Minibinder design against an HTH hxlR-type domain-containing protein

The target is an HTH hxlR-type domain-containing protein from Verrucomicrobiota.

Target sequence: MPAKKARFIPLSDRKAYHRFEDVIGCKWSTLVVAAVSQGVTRPGELERYIPGISTKVLNERLRKLVDFQVLSRTEQSGLPARVDYALTDNGTKLAALLEQVRLLNAQHPDPAS

Starting binder sequence: ESEDELFERLYREFMDFAERNRGDERIRREARIIREMKEILSSPAMREFMIEYLLFEMERLMQ

Co-folded model of the target and the binder:
Amino acid sequence: MPAKKARFIPLSDRKAYHRFEDVIGCKWSTLVVAAVSQGVTRPGELERYIPGISTKVLNERLRKLVDFQVLSRTEQSGLPARVDYALTDNGTKLAALLEQVRLLNAQHPDPAS
Amino acid sequence: ESEDELFERLYREFMDFAERNRGDERIRREARIIREMKEILSSPAMREFMIEYLLFEMERLMQ
């Protein structure tokens, strides 16, 4: 059994605990949410809207955001299927909060346009 | 320790830090945002996301 100890997390443990790929994936997820909030609803459009994201990463983030109940996925039956994503009620609230984070970061000593 | 218990400990730690630094408007705004995320994102799947977000903000702001 793992030993129980106080959950103080030193700086070095926090870096290891972050799981670097999960932190980067979280950033991609916030960009996807922001894009969908702007009306970009189709995977091909999202891929163009978010510079540097790969098709694989985008599809993984979309799947997780649906599992998180942040996005809803609508699929037209048929061949080929067409897929659109939209914010759920929770997704809309999350997008508003993430926009506040963006605005806050822009106000602090980063006046670059 | 469960993910919920870990999140609650980290959440309290950040909020205590924010209270000690309540003169810093950036820290107060982040504390409000994190508090609202906690209320909105209640599903178990989102708990892991919330932990990673909180740890990222703690490292950025508590340095």

All structures and outcomes here are computed predictions, not laboratory measurements.

Step 1. With Glu1 to Gln, Ile40 to Lys, Ser43 to Asp and Glu48 to Leu, the binder is expected to bind less tightly. Neither it nor the starting design can be placed reliably on the target, so contacts offer no explanation. The start remains the running best.

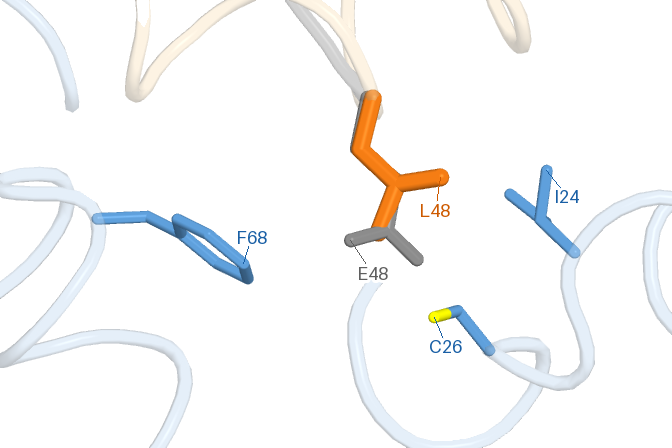
Glu48 to Leu, with the old binder laid onto the new pose, the old side chain gray, the new one orange and target Ile24, Cys26 and Phe68 blue. These views use one predicted model apiece and draw its polar contacts as dashes; only those that persist from model to model count as bonds in the text.

Step 2. Compared with the running best, the binder carrying Ile40 to Val shows a gain in predicted affinity. It now adopts a defined position, with Val40 in helix 2 against target Lys93. Valine is branched and nonpolar like isoleucine but one carbon smaller, which may let the helix sit closer. The replacement is kept.

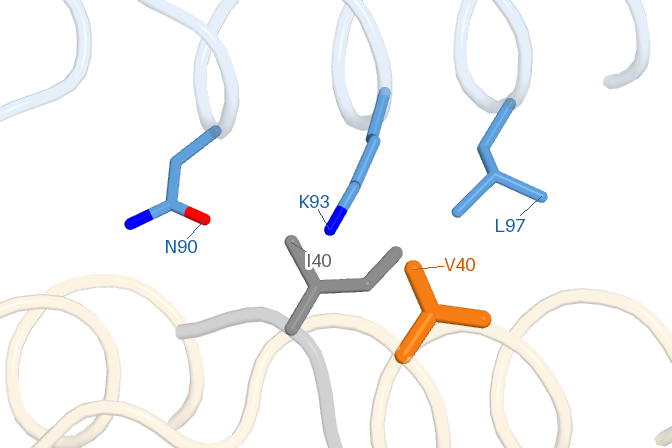
Ile40 to Val, with target Asn90, Lys93 and Leu97.

Step 3. The replacement is Met58 to Lys, and the modelled hold on the target is far looser. Met58, in helix 3, has no lasting target contact, yet the variant no longer docks reliably. The contacts do not explain this, and methionine stays.

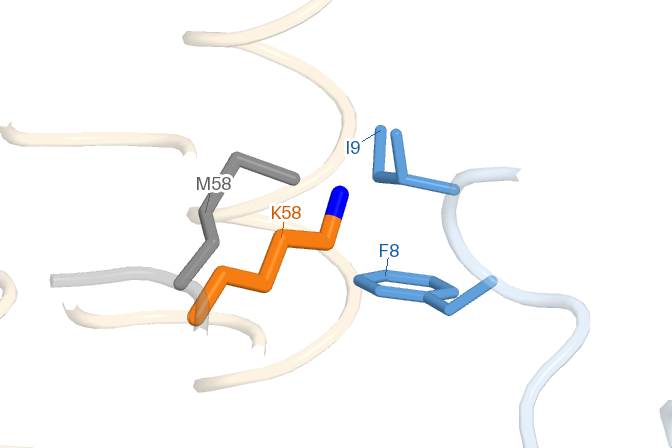
Met58 to Lys, with target Phe8 and Ile9.

Step 4. With Arg26 to Tyr, the binder is expected to bind more tightly. In helix 2, Arg26 touches target His108 and forms a salt bridge with target Asp110. Tyrosine instead lies against target Leu104, Asn105 and His108, hydrogen bonding to the asparagine. A ring with a polar tip seems to suit this mixed surface. Elsewhere, binder Glu59 reaches target Val23, and binder Arg60 loses its hydrogen bond to target Asn105. Tyr26 is kept.

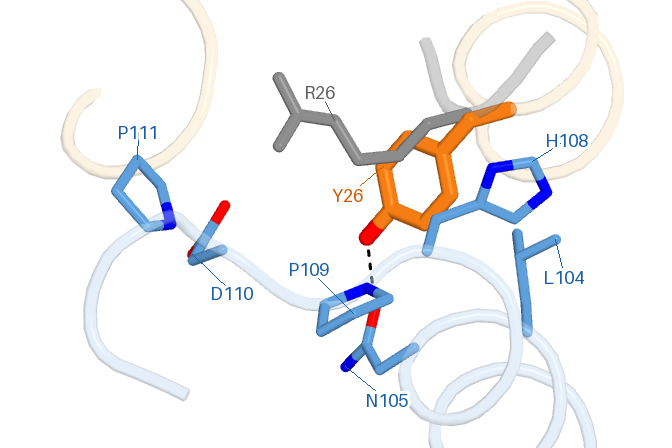
Arg26 to Tyr, with target Leu104, Asn105, His108 and Asp110.

Step 5. Compared with the running best, the binder carrying Leu6 to Gln, Val40 to Ile, Leu41 to Gly and Glu59 to Asp shows a large loss of predicted affinity. Its placement becomes uncertain. Reversing step 2 may contribute, as may removing the Leu41 side chain that meets target Asn90 and Leu94. None is kept.

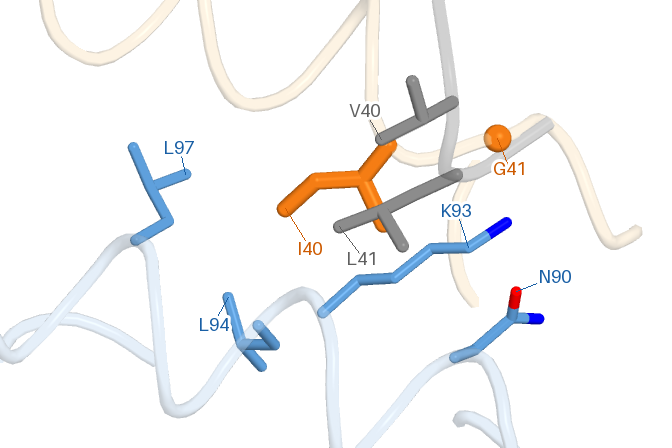
Val40 to Ile and Leu41 to Gly, with target Asn90, Lys93, Leu94 and Leu97.

Step 6. The replacements are Leu41 to Phe and Ala45 to Phe, and the modelled hold is looser. Loop position 41 keeps target Leu94 and trades target Asn90 for Lys93 and Leu97. Position 45, in helix 3, keeps target Phe68 but loses Gln69. The binder shifts, and its Glu52 loses target Asp22, Phe68 and a salt bridge to Lys64. The added bulk may displace helix 3, and both are dropped.

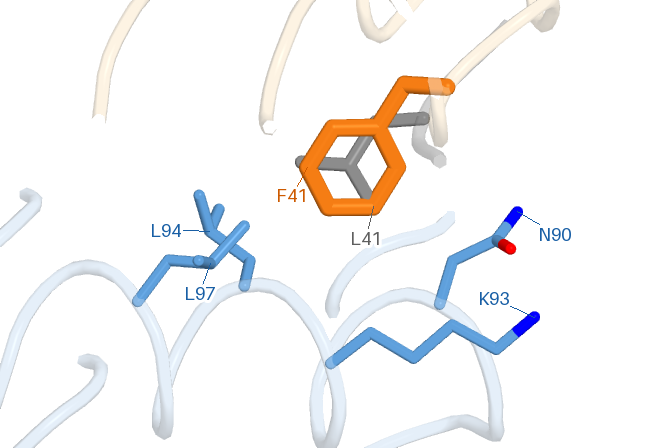
Leu41 to Phe, with target Asn90, Lys93, Leu94 and Leu97.

Step 7. With Glu59 to Tyr, the binder is expected to bind far less tightly. Glu59, in helix 3, rests against target Val23, whereas the variant finds no dependable position. The site may need the negative charge or lack room for a ring. Glutamate stays.

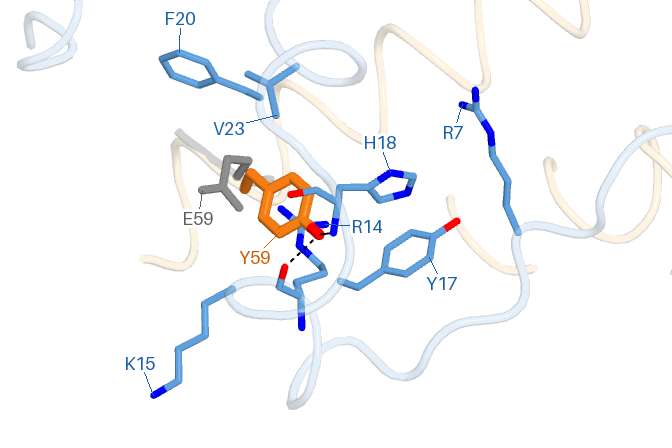
Glu59 to Tyr, with target Arg14, Tyr17, Phe20 and Val23.

Step 8. Compared with the running best, the binder carrying Met46 to Leu shows a loss of predicted affinity. Met46, in helix 3, touches target Val70 and Asn90, while leucine reaches only the latter. Binder Leu41, Ala45 and Glu52 also lose target Asn90, Gln69 and Phe68, respectively. Leucine's shorter, branched shape may fit poorly here, and it is dropped.

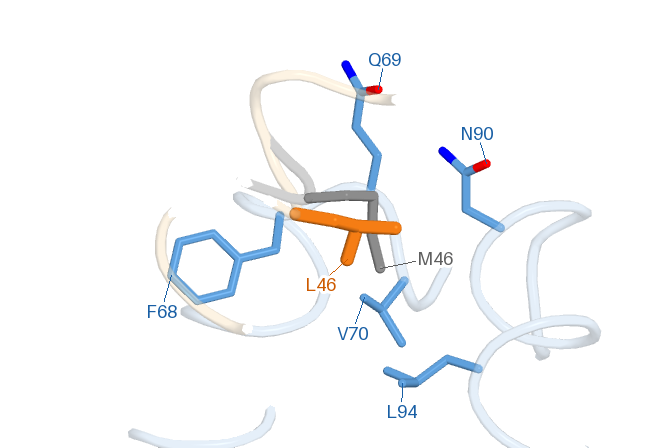
Met46 to Leu, with target Phe68, Gln69, Val70 and Asn90.

Step 9. The replacements are Phe49 to Tyr and Glu52 to Arg, and the modelled hold is far looser. In helix 3, Phe49 lies against target Phe68 and Leu94, and Glu52 forms salt bridges with target Arg61 and Lys64. The variant has no clear placement, perhaps because a hydroxyl enters a nonpolar patch or arginine faces like charges. Neither is kept.

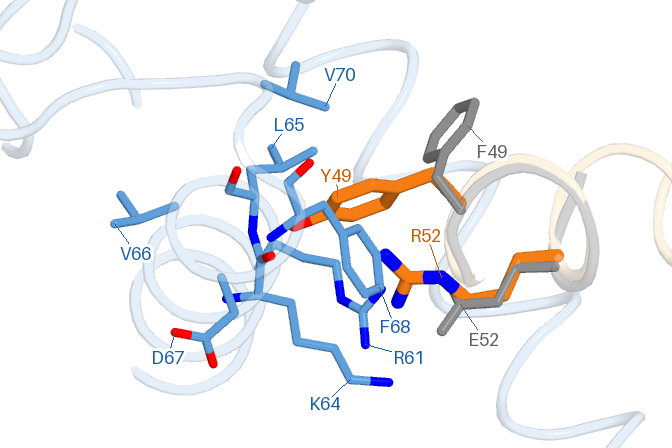
Glu52 to Arg and Phe49 to Tyr, laid onto the earlier design's pose, with target Arg61, Lys64 and Phe68.

Step 10. With Met46 to Leu and Met58 to Lys, the binder is expected to bind far less tightly. Docking becomes unreliable. Leu46 alone costs less in step 8, so the extra loss points to Lys58, in line with step 3. Both are dropped.

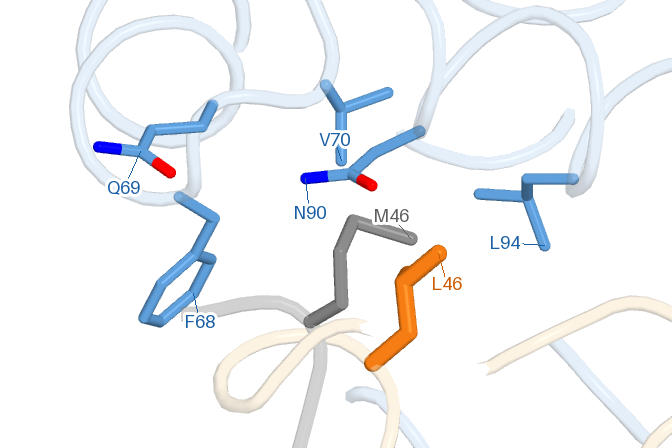
Met46 to Leu, with target Phe68, Val70, Asn90 and Leu94.

Step 11. Compared with the running best, the binder carrying Ser43 to Thr, Glu52 to Ile, Glu59 to Asp and Gln63 to Met shows a large loss of predicted affinity. No dependable complex emerges. Ile52 removes a like charge near target Asp22 but cannot pair with target Arg61 or Lys64, and Asp59 may fall short of target Val23. No single cause is isolated, and none is kept.

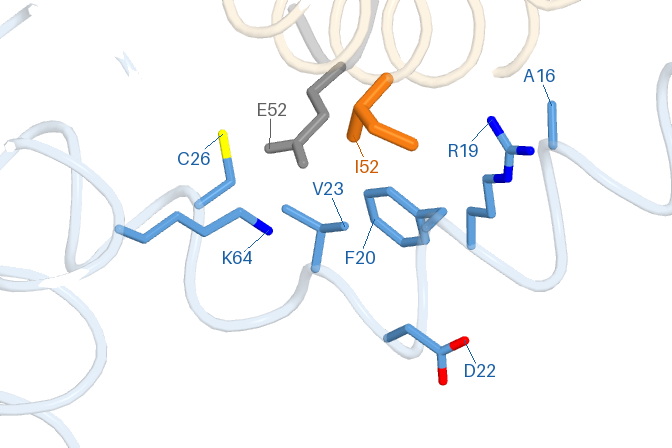
Glu52 to Ile, with target Asp22, Cys26 and Lys64.

Step 12. The replacements are Ile33 to Phe, Phe49 to His, Leu55 to Pro and Phe56 to Tyr, and the modelled hold is far looser. All the original residues touch the target, Ile33 at target Leu97, Gln100 and Val101. The variant cannot be placed with confidence, possibly because nonpolar contacts are disturbed or proline breaks helix 3. The set is dropped.

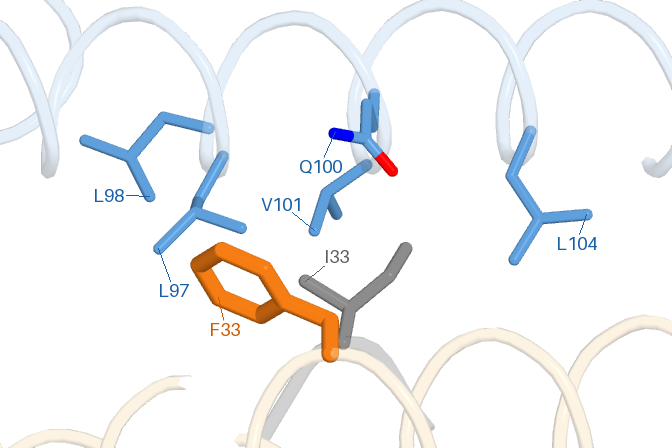
Ile33 to Phe, laid onto the earlier design's pose, with target Leu97, Gln100 and Val101.

Step 13. With Glu36 to Arg, Ala45 to Phe, Phe56 to Leu and Met58 to Val, the binder is expected to bind far less tightly. Beforehand, Glu36 meets target Leu97, and Phe56 covers target Val23, Cys26 and Lys27. The new complex is too uncertain to show which change matters, and none is kept.

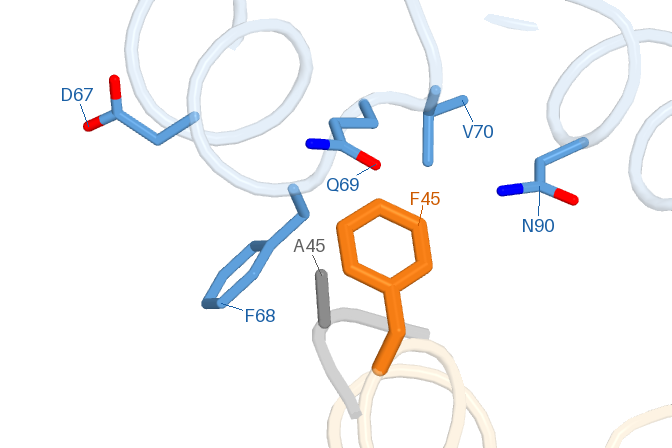
Ala45 to Phe, with target Asp67, Phe68 and Gln69.

Step 14. Compared with the running best, the binder carrying Glu30 to Asn, Ile33 to Ser, Met46 to Val and Gln63 to Tyr shows a large loss of predicted affinity. It lacks a settled position. Serine probably cannot replace Ile33 against target Leu97 and Val101, and Val46 may be too short to reach target Val70. All are dropped.

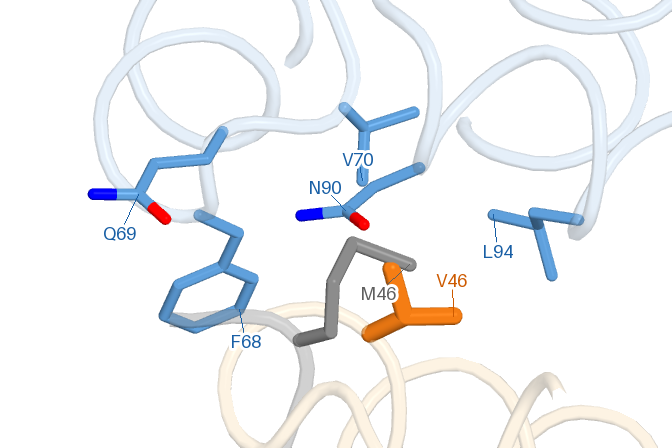
Met46 to Val, with target Phe68, Val70 and Asn90.

Step 15. The replacement is Arg60 to His, and the modelled hold is far looser. Arg60, late in helix 3, only grazes target Asn105 and Asp110, yet the variant docks unreliably. Attraction to the aspartate may matter, but such faint contacts hardly explain the loss. Arginine stays.

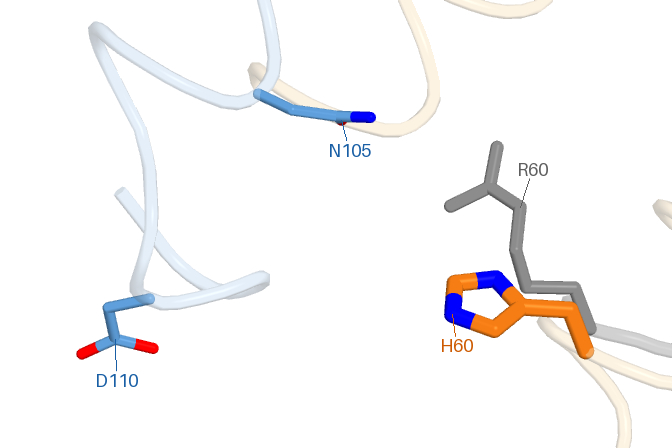
Arg60 to His, with target Asn105 and Asp110.

Step 16. With Met46 to Gln and Phe56 to Gly, the binder is expected to bind far more tightly. Position 46 leaves target Val70 and Asn90 to lie against target Phe68 and hydrogen bond to its backbone. Gly56 gives up the ring's contacts and only brushes target Val23. Binder Glu48 gains a salt bridge to target Lys64, and binder Phe49 reaches target Cys26. Binder Val40 takes over from Leu41 at target Asn90, while binder Ala45 eases away from target Phe68 and Gln69. The amide may anchor helix 3, or losing the ring may let it settle. Their effects cannot be separated, and both are kept.

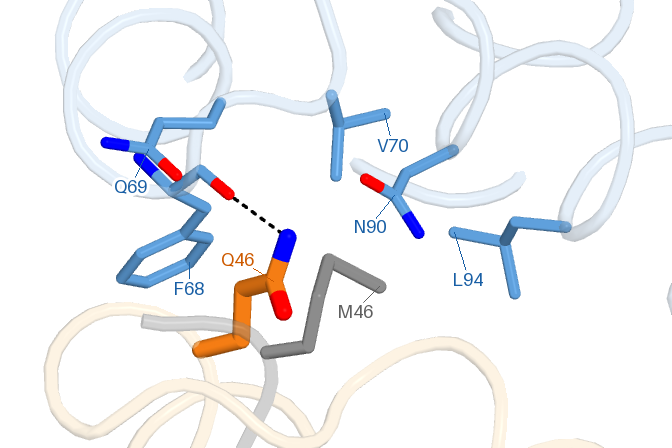
Met46 to Gln, with target Phe68, Gln69, Val70 and Asn90.

Step 17. Compared with the running best, the binder carrying Ser43 to Thr shows essentially no change in predicted affinity. Either loop residue only skims target Gln69, so the added methyl group seems to have little to engage. Serine stays.

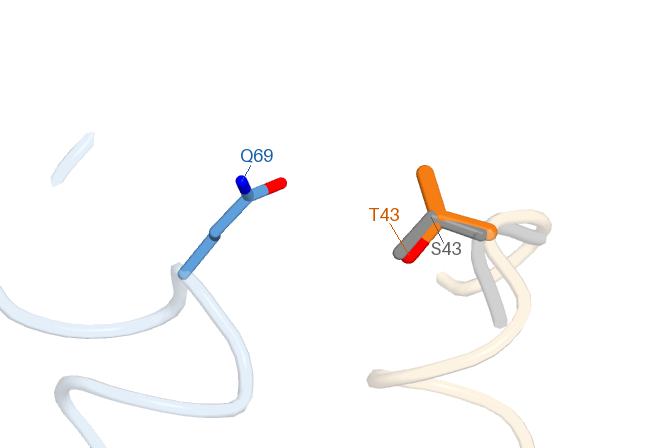
Ser43 to Thr, with target Gln69.

Step 18. The replacements are Glu30 to Leu, Glu39 to Lys, Leu41 to Val and Ala45 to Pro, and the modelled hold is tighter. Where Glu30 grazes target Leu104, Leu30 makes a nonpolar contact with target Val101. Pro45 sits more fully against target Phe68 and Gln69, at the start of helix 3, where proline is generally tolerated. Val41 retains target Leu94, and position 39 has no lasting contact either way.

The binder shifts. Its Glu3 gains a salt bridge to target Arg19, its Ser42 a hydrogen bond to target Asn90, and its Val40 a contact with target Leu94, while its Gln46 and Glu48 lose their interactions from step 16. Better nonpolar coverage may explain the gain, though no replacement is isolated. All are kept.

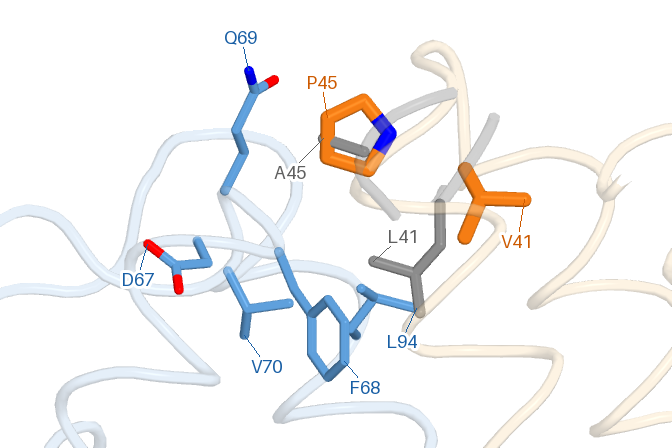
Ala45 to Pro and Leu41 to Val, with target Phe68, Gln69 and Leu94.

The step 18 design is the best overall and is predicted to bind far more tightly than the start. Its new residues are Tyr26, Leu30, Lys39, Val40, Val41, Pro45, Gln46 and Gly56.

Final binder sequence: ESEDELFERLYREFMDFAERNRGDEYIRRLARIIREMKKVVSSPPQREFMIEYLLGEMERLMQ

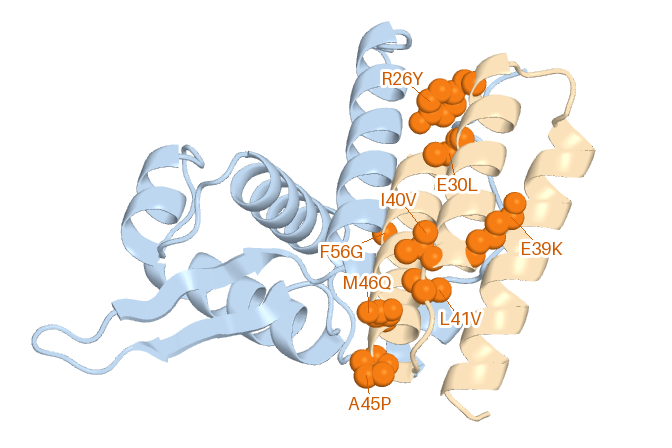
The whole final complex, with the target pale blue, the binder pale orange and side chains that differ from the start as orange spheres.

The predictions favor a largely nonpolar face on binder helix 2 along the target helix from Asn90 to Asn105. Single replacements support a compact valine at binder position 40 and a hydrogen-bonding tyrosine at 26. Between them, aliphatic Leu30, Ile33 and Met37 cover target Leu94, Leu97, Leu98 and Val101.

On binder helix 3, they favor Pro45 and aromatic Phe49 against target Phe68, polar Gln46 bonding to target Asn90 and the backbone around Gln69, and glycine at 56, although these preferences come from grouped replacements. Acidic side chains suit binder positions 52 and 59, which end up paired with target Lys64 and Arg14. The predictions also favor keeping binder Arg60 and Met58, the latter finally resting on target Phe8.

The binder residues most clearly disfavored are Leu46, Lys58, Tyr59 and His60. With less certainty, the predictions also argue against phenylalanines at both 41 and 45, more polar residues at 33 or 49, and losing the negative charge at 52.